Q: A lone arginine stands among aspartates and glutamates on one face of AcpXL, an acyl carrier protein from Pseudomonadota. How does an antibody Fv fare against this target?

The target: MTEEDIRAVFINELVKIAPDLDAQDIGEDERLQDDLGLDSMDILNLVAALHKAFGVSIPEPDYPKIATTRLAVSYLQEMQA

The starting Fv: VH: QVQLQESGPGLVAPSQSLSITCTVSGFSRTIAKVNWVRQPPGKGLEWLGMIIAKDKTNYNSALKSRLSISKDNSKSQVFLKMNSLHTDDTARYYCAREKDGLMAYWGQGTTLTVSS VL: DIVLTQSPASLSASVGETVTITCRASGNIDSYLAWYQQKQGKSPQLLVYSASSLADGVPSRFSGSGSGTQYSLKINSLQPEDFGSYYCQHYDSYPYTFGGGTKLEIK

The two are predicted to dock like this:
């Protein structure tokens, strides 16, 4: 998948978990918890959704590596290689 | 285009309560993160607080006992409430919407005067 | 809470000069620092984010720099429209805070 494709799928999964968000308003460097308002359960649900969408398992020590859209896209792109 | 507009009472007596409304337009049906900032006459900017998804809020540490921020997504409105007003609360009050974690969109502000 | 200390509090300069405003944070803010310009009677406008990135439409004579606890805003070749007040603001963690401001005056 291209970086653009990964980003589109990630944003779609994120909006499903946090339906108050607008996909067009999610910035690359907005932090999922501090800026977008996701709680610990939302992060767990997101990780599960990303596993289903990308086949990538994200262990808890790696959660800081997906803390923003930019970081998450880079993480998923690297882990699919 | 994104627009924010503050509306409030203008003049309020000390010890009473304030409610200011921020109306947000130019986005989709949801309200993104909104910050409140005030500026006393001739002084600097002071961050008051914010509201984001699931009604999560954070407040200025010195003011948090007097502040409450809430929203109504169906009206695209965010509300700032402040209790126990002092004359020191006289200021211009702004709402500002975030883009990329930044206060990129600001309203014109509304002036609150706290006076007997 | 992070305290931001701006200096100088006020500054007089002539058109065409280069000026630097500094912002020191009481703790590491990891380049989560923004700069705002406020012209008299108007709302603040975002100039710089992430310490060094220019907001859309901001002239290239503005530049931000710094990391950790030390940050600067530099304005090359001052123009008449650059006079006003400047604020740094961190967004590393809650609560957000502003610096005390720097008033930039002509001569």
């Amino acid at each position: 998948m291209t970086e653009e494709d990964i980003r589109a799928v990630f944003i779609n999964e994120l909006v499903k978990i946090a339906p108050d968000l607008d996909a067009q308003d999610i910035g690359e460097d907005e932090r999922l918890q501090d800026d977008l308002g996701l709680d610990s359960m939302d992060i767990l649900n997101l990780v599960a959704a990303l596993h289903k969408a990308f086949g990538v398992s994200i262990p808890e020590p790696d959660y800081p590596k997906i803390a923003t859209t930019r970081l998450a896209v880079s993480y998923l792109q690297e882990m699919q290689a | 285009q994104v627009q924010l507009q503050e509306s409030g009472p203008g003049l309020v007596a000390p010890s009473q309560s304030l409610s200011i409304t921020c109306t947000v337009s130019g986005f989709s049906r949801t309200i993104a993160k909104v910050n409140w900032v005030r500026q006393p006459p001739g002084k600097g900017l002071e961050w008051l607080g914010m509201i984001i998804a699931k009604d999560k809020t954070n407040y200025n540490s010195a003011l948090k006992s007097r502040l409450s921020i809430s929203k109504d997504n169906s009206k695209s409105q965010v509300f700032l409430k402040m209790n126990s007003l002092h004359t020191d609360d006289t200021a211009r009050y702004y709402c500002a919407r975030e883009k990329d974690g930044l206060m990129a969109y600001w309203g014109q502000g509304t002036t609150l005067t706290v006076s007997s | 809470d992070i305290v931001l200390t701006q200096s100088p509090a006020s500054l007089s300069a002539s058109v065409g000069e280069t000026v630097t405003i500094t912002c020191r944070a009481s703790g590491n803010i990891d380049s989560y620092l923004a700069w705002y310009q406020q012209k008299q009677g108007k709302s603040p406008q975002l100039l710089v984010y992430s310490a060094s990135s220019l907001a859309d439409g901001v002239p290239s004579r503005f530049s931000g720099s710094g990391s950790g606890t030390q940050y600067s805003l530099k304005i090359n070749s001052l123009q008449p429209e650059d006079f006003g007040s400047y604020y740094c603001q961190h967004y590393d963690s809650y609560p957000y805070t502003f610096g005390g401001g720097t008033k930039l005056e002509i001569k």

A: Every structure and binding effect here is a computed prediction, not a measurement. HC and LC mark the antibody's heavy and light chains, each numbered sequentially; residues without either label are the target's.

Q: The first trial changes N to R at HC position 58, in CDR-H2. What happens?

A: The starting design has no reliable docked position, so HC N58 has no known partner. The mutation is expected to enhance affinity greatly and is kept. HC R58 hydrogen-bonds to the backbone of D34, and its long, positive side chain probably suits this acidic surface.

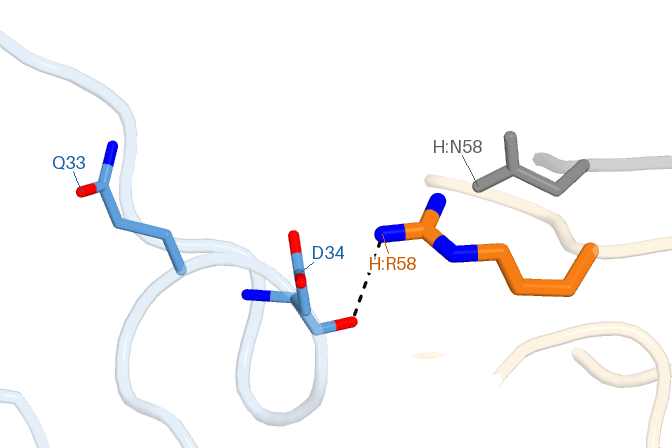
N to R at HC position 58 near Q33 and D34, with the old side chain gray, the new one orange and target residues blue. In every panel, a dashed line is a polar contact in that particular model; some don't hold up in repeat predictions, and the text doesn't count them.

Q: What about R to L at HC position 97, in CDR-H3?

A: HC R97 forms a salt bridge with D25. Replacing it is expected to reduce affinity sharply, so it stays. Leucine finds no lasting partner, and the HC K71 bridge to D20 also goes, suggesting that the arginine steadies the wider interface.

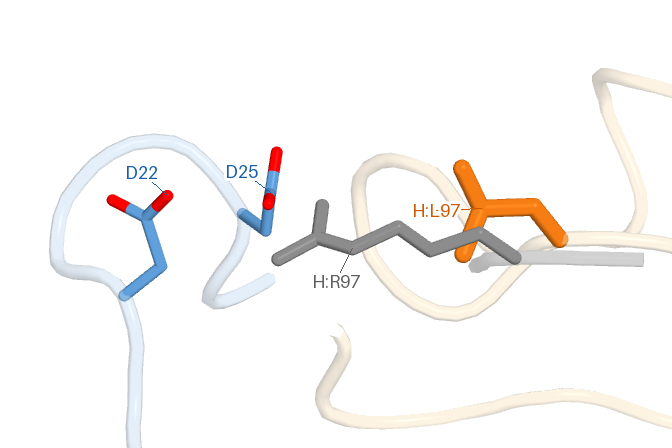
R to L at HC position 97, with D22 and D25.

Q: And R to L at HC 29, R to N at HC 58, G to R at HC 101 and Y to R at LC 94, together?

A: HC R29 has no steady contact, HC R58 bonds to D34, the HC G101 backbone to E30, and LC Y94 to D35. The set is expected to reduce affinity greatly and is dropped. No dependable complex emerges. Undoing the earlier gain at HC 58 is a plausible cause, but nothing here isolates it.

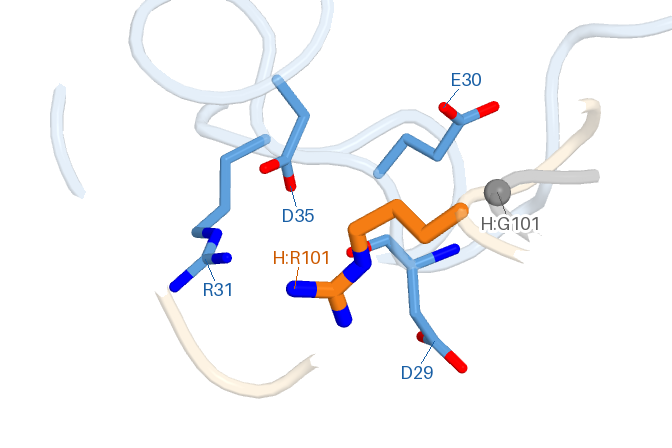
G to R at HC position 101, laid onto the earlier design's pose, with D29, E30, R31 and D35.

Q: How does D to Y at LC position 92, in CDR-L3, fare?

A: LC D92 hydrogen-bonds through its backbone to R31, that lone arginine. Affinity is expected to stay about level, and the mutation is not adopted. Tyrosine keeps the bond, which needs no particular side chain.

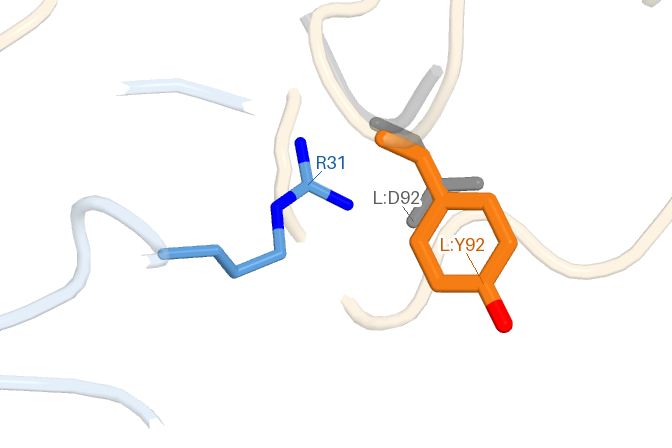
D to Y at LC position 92, beside R31.

Q: And Y to K at LC position 94?

A: LC Y94 hydrogen-bonds to D35. Little change in affinity is expected, so tyrosine remains. Lysine forms salt bridges with D34 and D35 and bonds to the D34 backbone, but sits near the positive R31, while HC K54 loses its bridge to D39. Gains and losses may cancel.

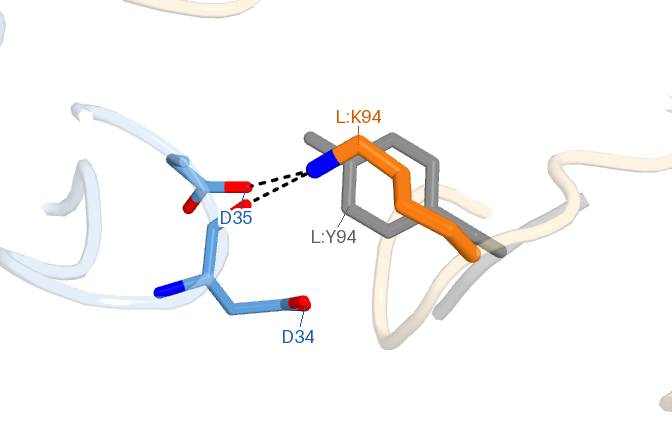
Y to K at LC position 94, with D34 and D35.

Q: What does R to F at HC position 58 do?

A: It removes the arginine bonded to the D34 backbone. This is expected to reduce affinity steeply and is rejected. The Fv no longer docks convincingly, probably because phenylalanine offers bulk without charge or a hydrogen-bond donor.

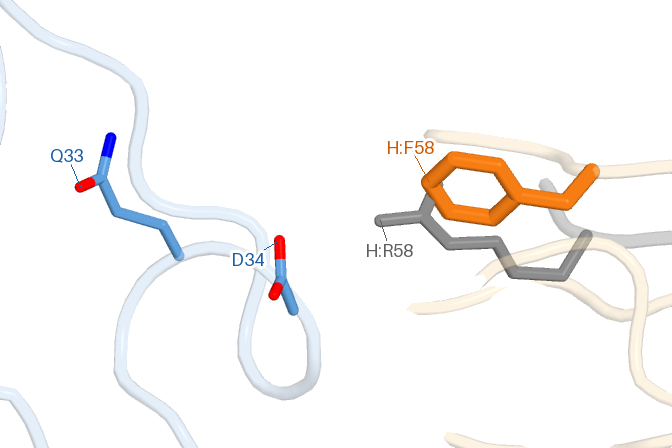
R to F at HC position 58, near Q33 and D34.

Q: And K to I at HC position 33, in CDR-H1?

A: HC K33 makes a salt bridge with E30 and bonds to the D35 backbone. The swap is expected to reduce affinity by a wide margin, so lysine stays. The model settles on no clear complex; a short, greasy side chain presumably cannot serve these polar partners.

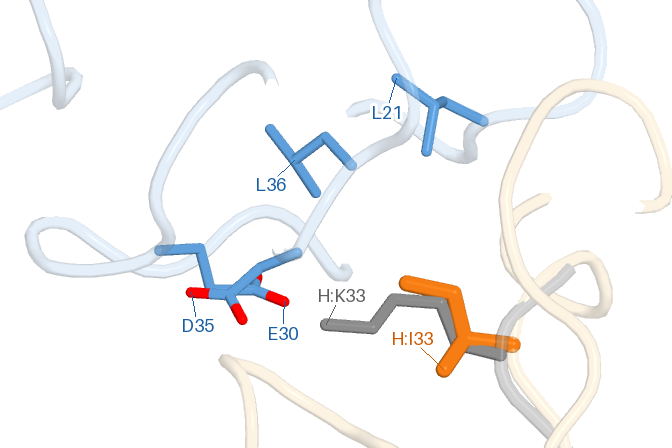
K to I at HC position 33, laid onto the earlier design's pose, with L21, E30, D35 and L36.

Q: What about A to P at HC 32, E to G at HC 98, K to P at HC 99 and G to R at HC 101?

A: HC A32 rests against D20 and L21, HC E98 lies near the like-charged E30, HC K99 bonds to the Q24 backbone, and the HC G101 backbone bonds to E30. Together the mutations are expected to enhance affinity, and all are carried forward.

HC P32 now lies against D25, while HC G98 and HC P99 make no steady contact. HC R101 bridges to D35, bonds to the D29 backbone and leans on R31 despite their shared charge. HC K33 trades its D35 bond for hydrogen bonds and a salt bridge with D25. Removing a repulsion and adding a charge pair may both help, but no single mutation can take the credit.

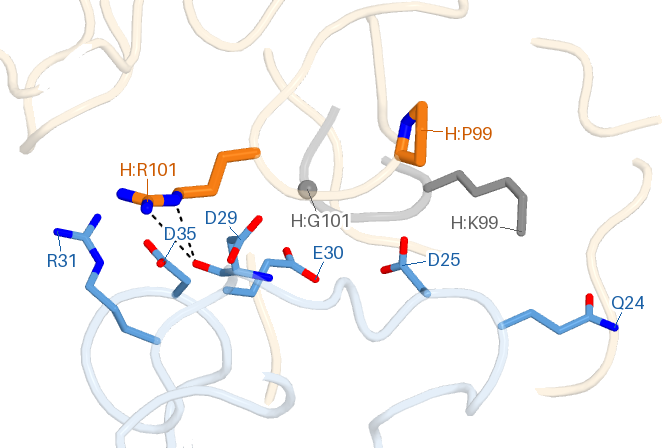
G to R at HC position 101 and K to P at HC position 99, with Q24, D25, D29, E30, R31 and D35.

Q: On this background, what does D to Y at LC position 92 do?

A: LC D92 still holds R31 through its backbone. Affinity is again expected to be essentially unchanged, and aspartate stays. The bond survives, though HC K33 slips off L36.

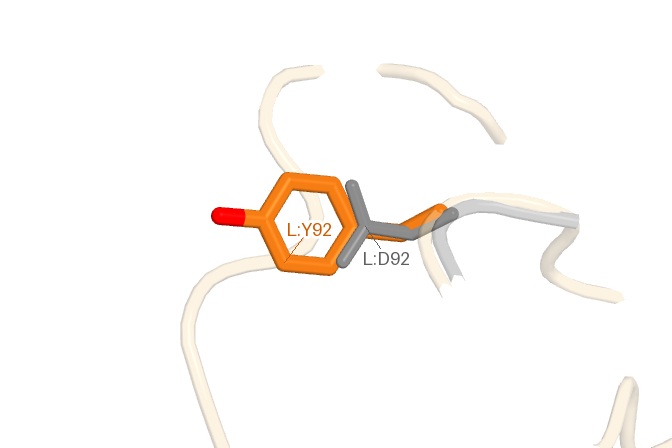
D to Y at LC position 92, with no target residue close enough to draw.

Q: And I to V at HC position 31?

A: HC I31 has no consistent target contact. Trimming it is expected to enhance affinity, and valine joins the best design so far. It only grazes D20, while HC F27 comes to rest against D22. The smaller residue may let CDR-H1 settle, though the contacts explain little.

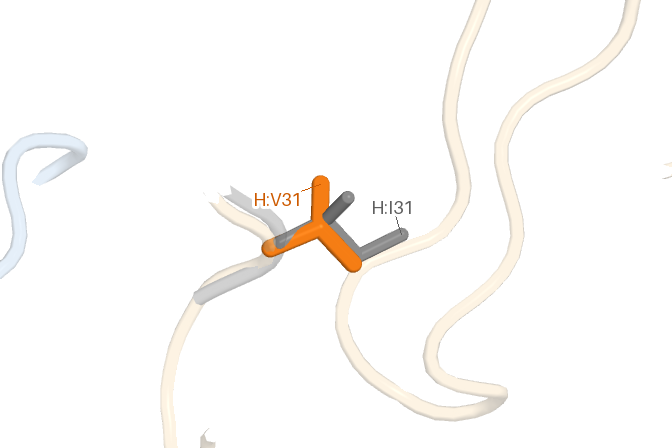
I to V at HC position 31, with no target residue close enough to draw.

Q: What follows from I to T at HC position 52, in CDR-H2?

A: HC I52 brushes D20 and the stretch from D34 to G37. Threonine is expected to reduce affinity substantially and is discarded. It still skims that stretch but misses D20, and HC F27 and HC P32 lose D22 and D25. Isoleucine may act as a spacer that positions the neighbouring loop.

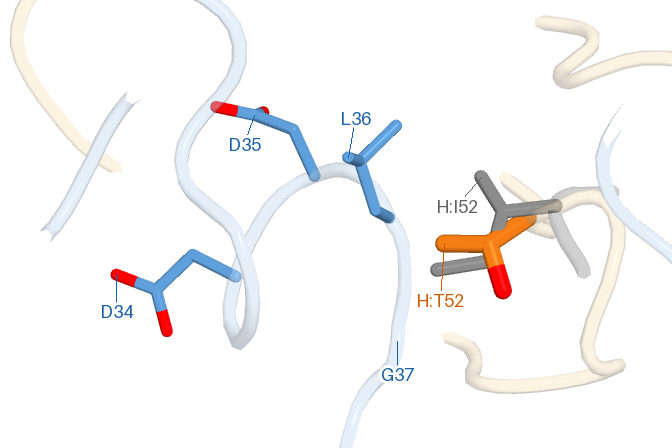
I to T at HC position 52, with D34, D35, L36 and G37.

Q: And P to L at HC 32, R to E at HC 58, and Y to F at both LC 94 and LC 96?

A: HC P32 contacts D25, HC R58 bonds to D34, LC Y94 bonds to D35, and LC Y96 lightly touches D35. The combination is expected to reduce affinity heavily and is set aside. No credible docking remains. An acid facing D34 and the missing hydroxyls near D35 are both suspects.

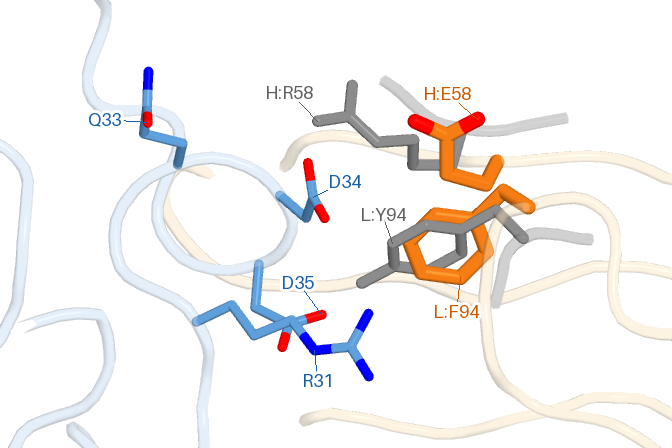
Y to F at LC position 94 and R to E at HC position 58, with R31, Q33, D34 and D35.

Q: What about K to G at HC 33, R to K at HC 101, M to L at HC 103 and D to N at LC 92?

A: HC K33 engages D25, E30 and L36; HC R101 engages D29, R31 and D35; HC M103 has no steady partner; and the LC D92 backbone holds R31. These mutations are expected to reduce affinity greatly, and none is kept.

HC G33 loses all steady contact, and HC K101 keeps the D35 bridge but not the D29 bond. The other two positions behave as before. Losing HC K33 is a likely contributor, given the isoleucine trial.

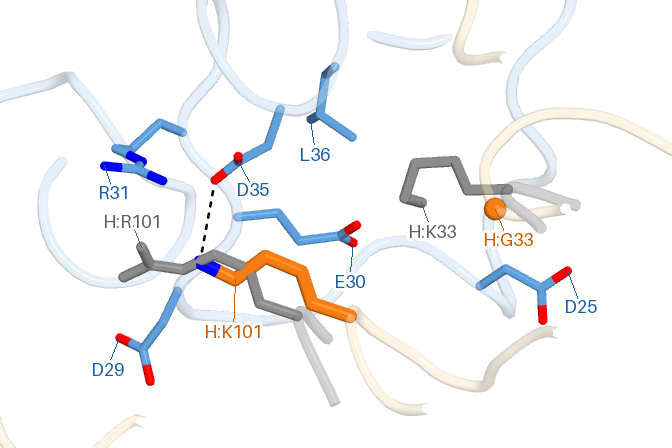
R to K at HC position 101 and K to G at HC position 33, with D25, D29, E30, R31, D35 and L36.

Q: How about I to F at HC position 52?

A: Isoleucine makes only glancing contacts there, with D20 and D34 through G37. The ring is expected to reduce affinity sharply and is not retained. It presses more fully against D34 through G37, yet CDR-H1 loses contacts with L21, D22 and D25. With threonine also disfavored, this spot seems to need a particular size and shape.

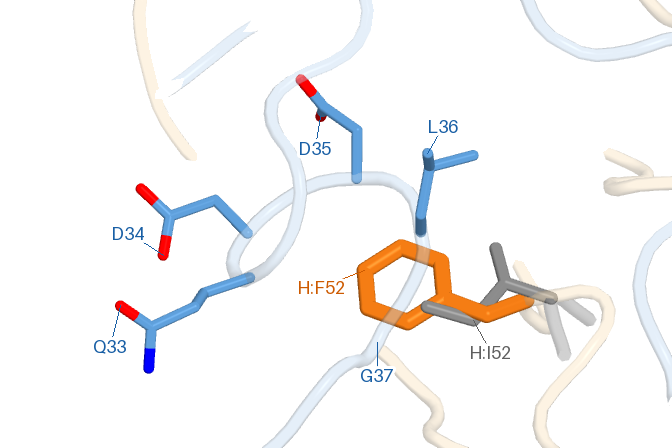
I to F at HC position 52, with Q33, D34, D35, L36 and G37.

Q: And T to L at HC 30, K to R at HC 33, K to G at HC 56 and R to K at HC 58?

A: HC T30, HC K56 and HC R58 bond to the backbones of D20, G37 and D34 respectively, while HC K33 bridges D25 and E30. The set is expected to reduce affinity and is left behind.

HC R33 preserves both bridges. However, HC L30 lies against D20, L21 and D22 without bonding, HC G56 loses contact, and HC K58 only skims D34. The lost hydrogen bonds probably matter, though their shares cannot be separated.

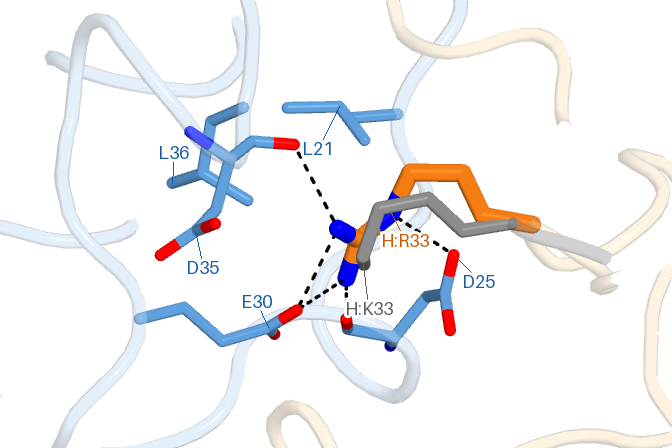
K to R at HC position 33, with L21, D25, E30, D35 and L36.

Q: What does A to E at HC position 53 do?

A: HC A53 nestles against D20 and L21. Glutamate is expected to reduce affinity considerably, so alanine stays. The new side chain touches A18 and D20 but leaves L21, likely because it is too large and too negative for this spot.

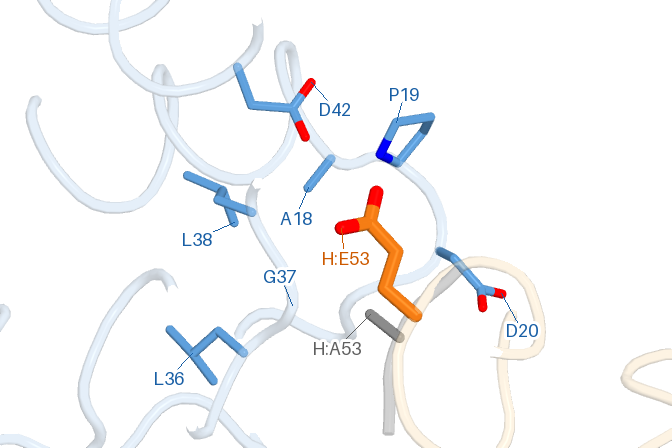
A to E at HC position 53, with A18, P19, D20, L36, G37, L38 and D42.

Q: And Y to I at LC position 96?

A: LC Y96 just reaches D35. The mutation is expected to reduce affinity greatly and is dropped. Isoleucine makes no lasting contact, and CDR-H1 loses bonds to D20 and L21. So slight a contact hardly explains the result; tyrosine may support the surrounding loops.

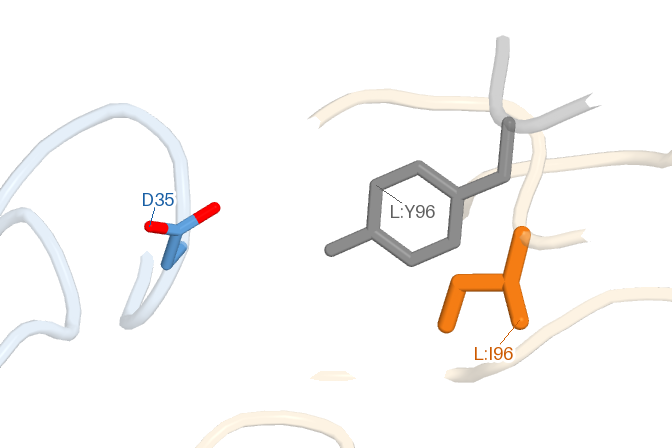
Y to I at LC position 96, beside D35.

Q: Which design comes out best overall?

A: The one carrying HC V31, P32, R58, G98, P99 and R101. It has a confidently modelled interface and is expected to bind far more strongly than the start.

Its sequence: VH: QVQLQESGPGLVAPSQSLSITCTVSGFSRTVPKVNWVRQPPGKGLEWLGMIIAKDKTRYNSALKSRLSISKDNSKSQVFLKMNSLHTDDTARYYCARGPDRLMAYWGQGTTLTVSS VL: DIVLTQSPASLSASVGETVTITCRASGNIDSYLAWYQQKQGKSPQLLVYSASSLADGVPSRFSGSGSGTQYSLKINSLQPEDFGSYYCQHYDSYPYTFGGGTKLEIK

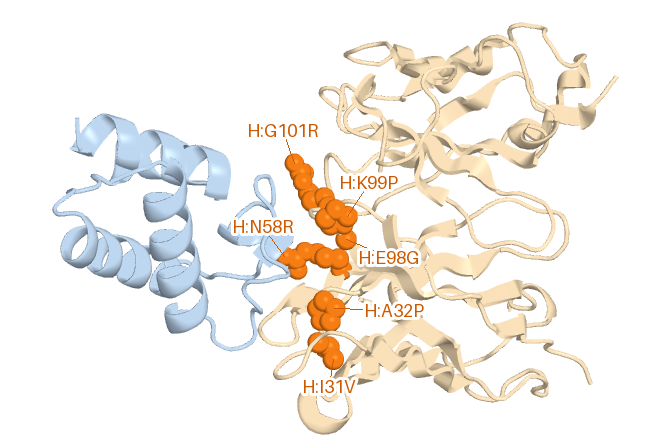
The whole final complex, with the target pale blue, the binder pale orange and side chains that differ from the start as orange spheres.

Q: So what does this target want from a binder?

A: The predictions favor positive side chains that reach its acids and exposed backbone. Single mutations best support HC R58 at D34, HC K33 between D25 and E30, and HC R97 at D25. The modelled interface also pairs HC R101 with D35, HC K54 with D39 and D42, and framework HC K71 with D20, while HC R29, T30 and K56 bond to the target's backbone.

Shape counts too: the predictions favor valine at HC 31, isoleucine at HC 52, alanine at HC 53 and tyrosine at LC 96. LC 92 tolerates tyrosine, and LC 94 tolerates lysine without a clear gain. They argue against hydrophobic replacements for the key basic residues, an acid beside D20, and resizing HC 52 on the assumption that light contacts are dispensable.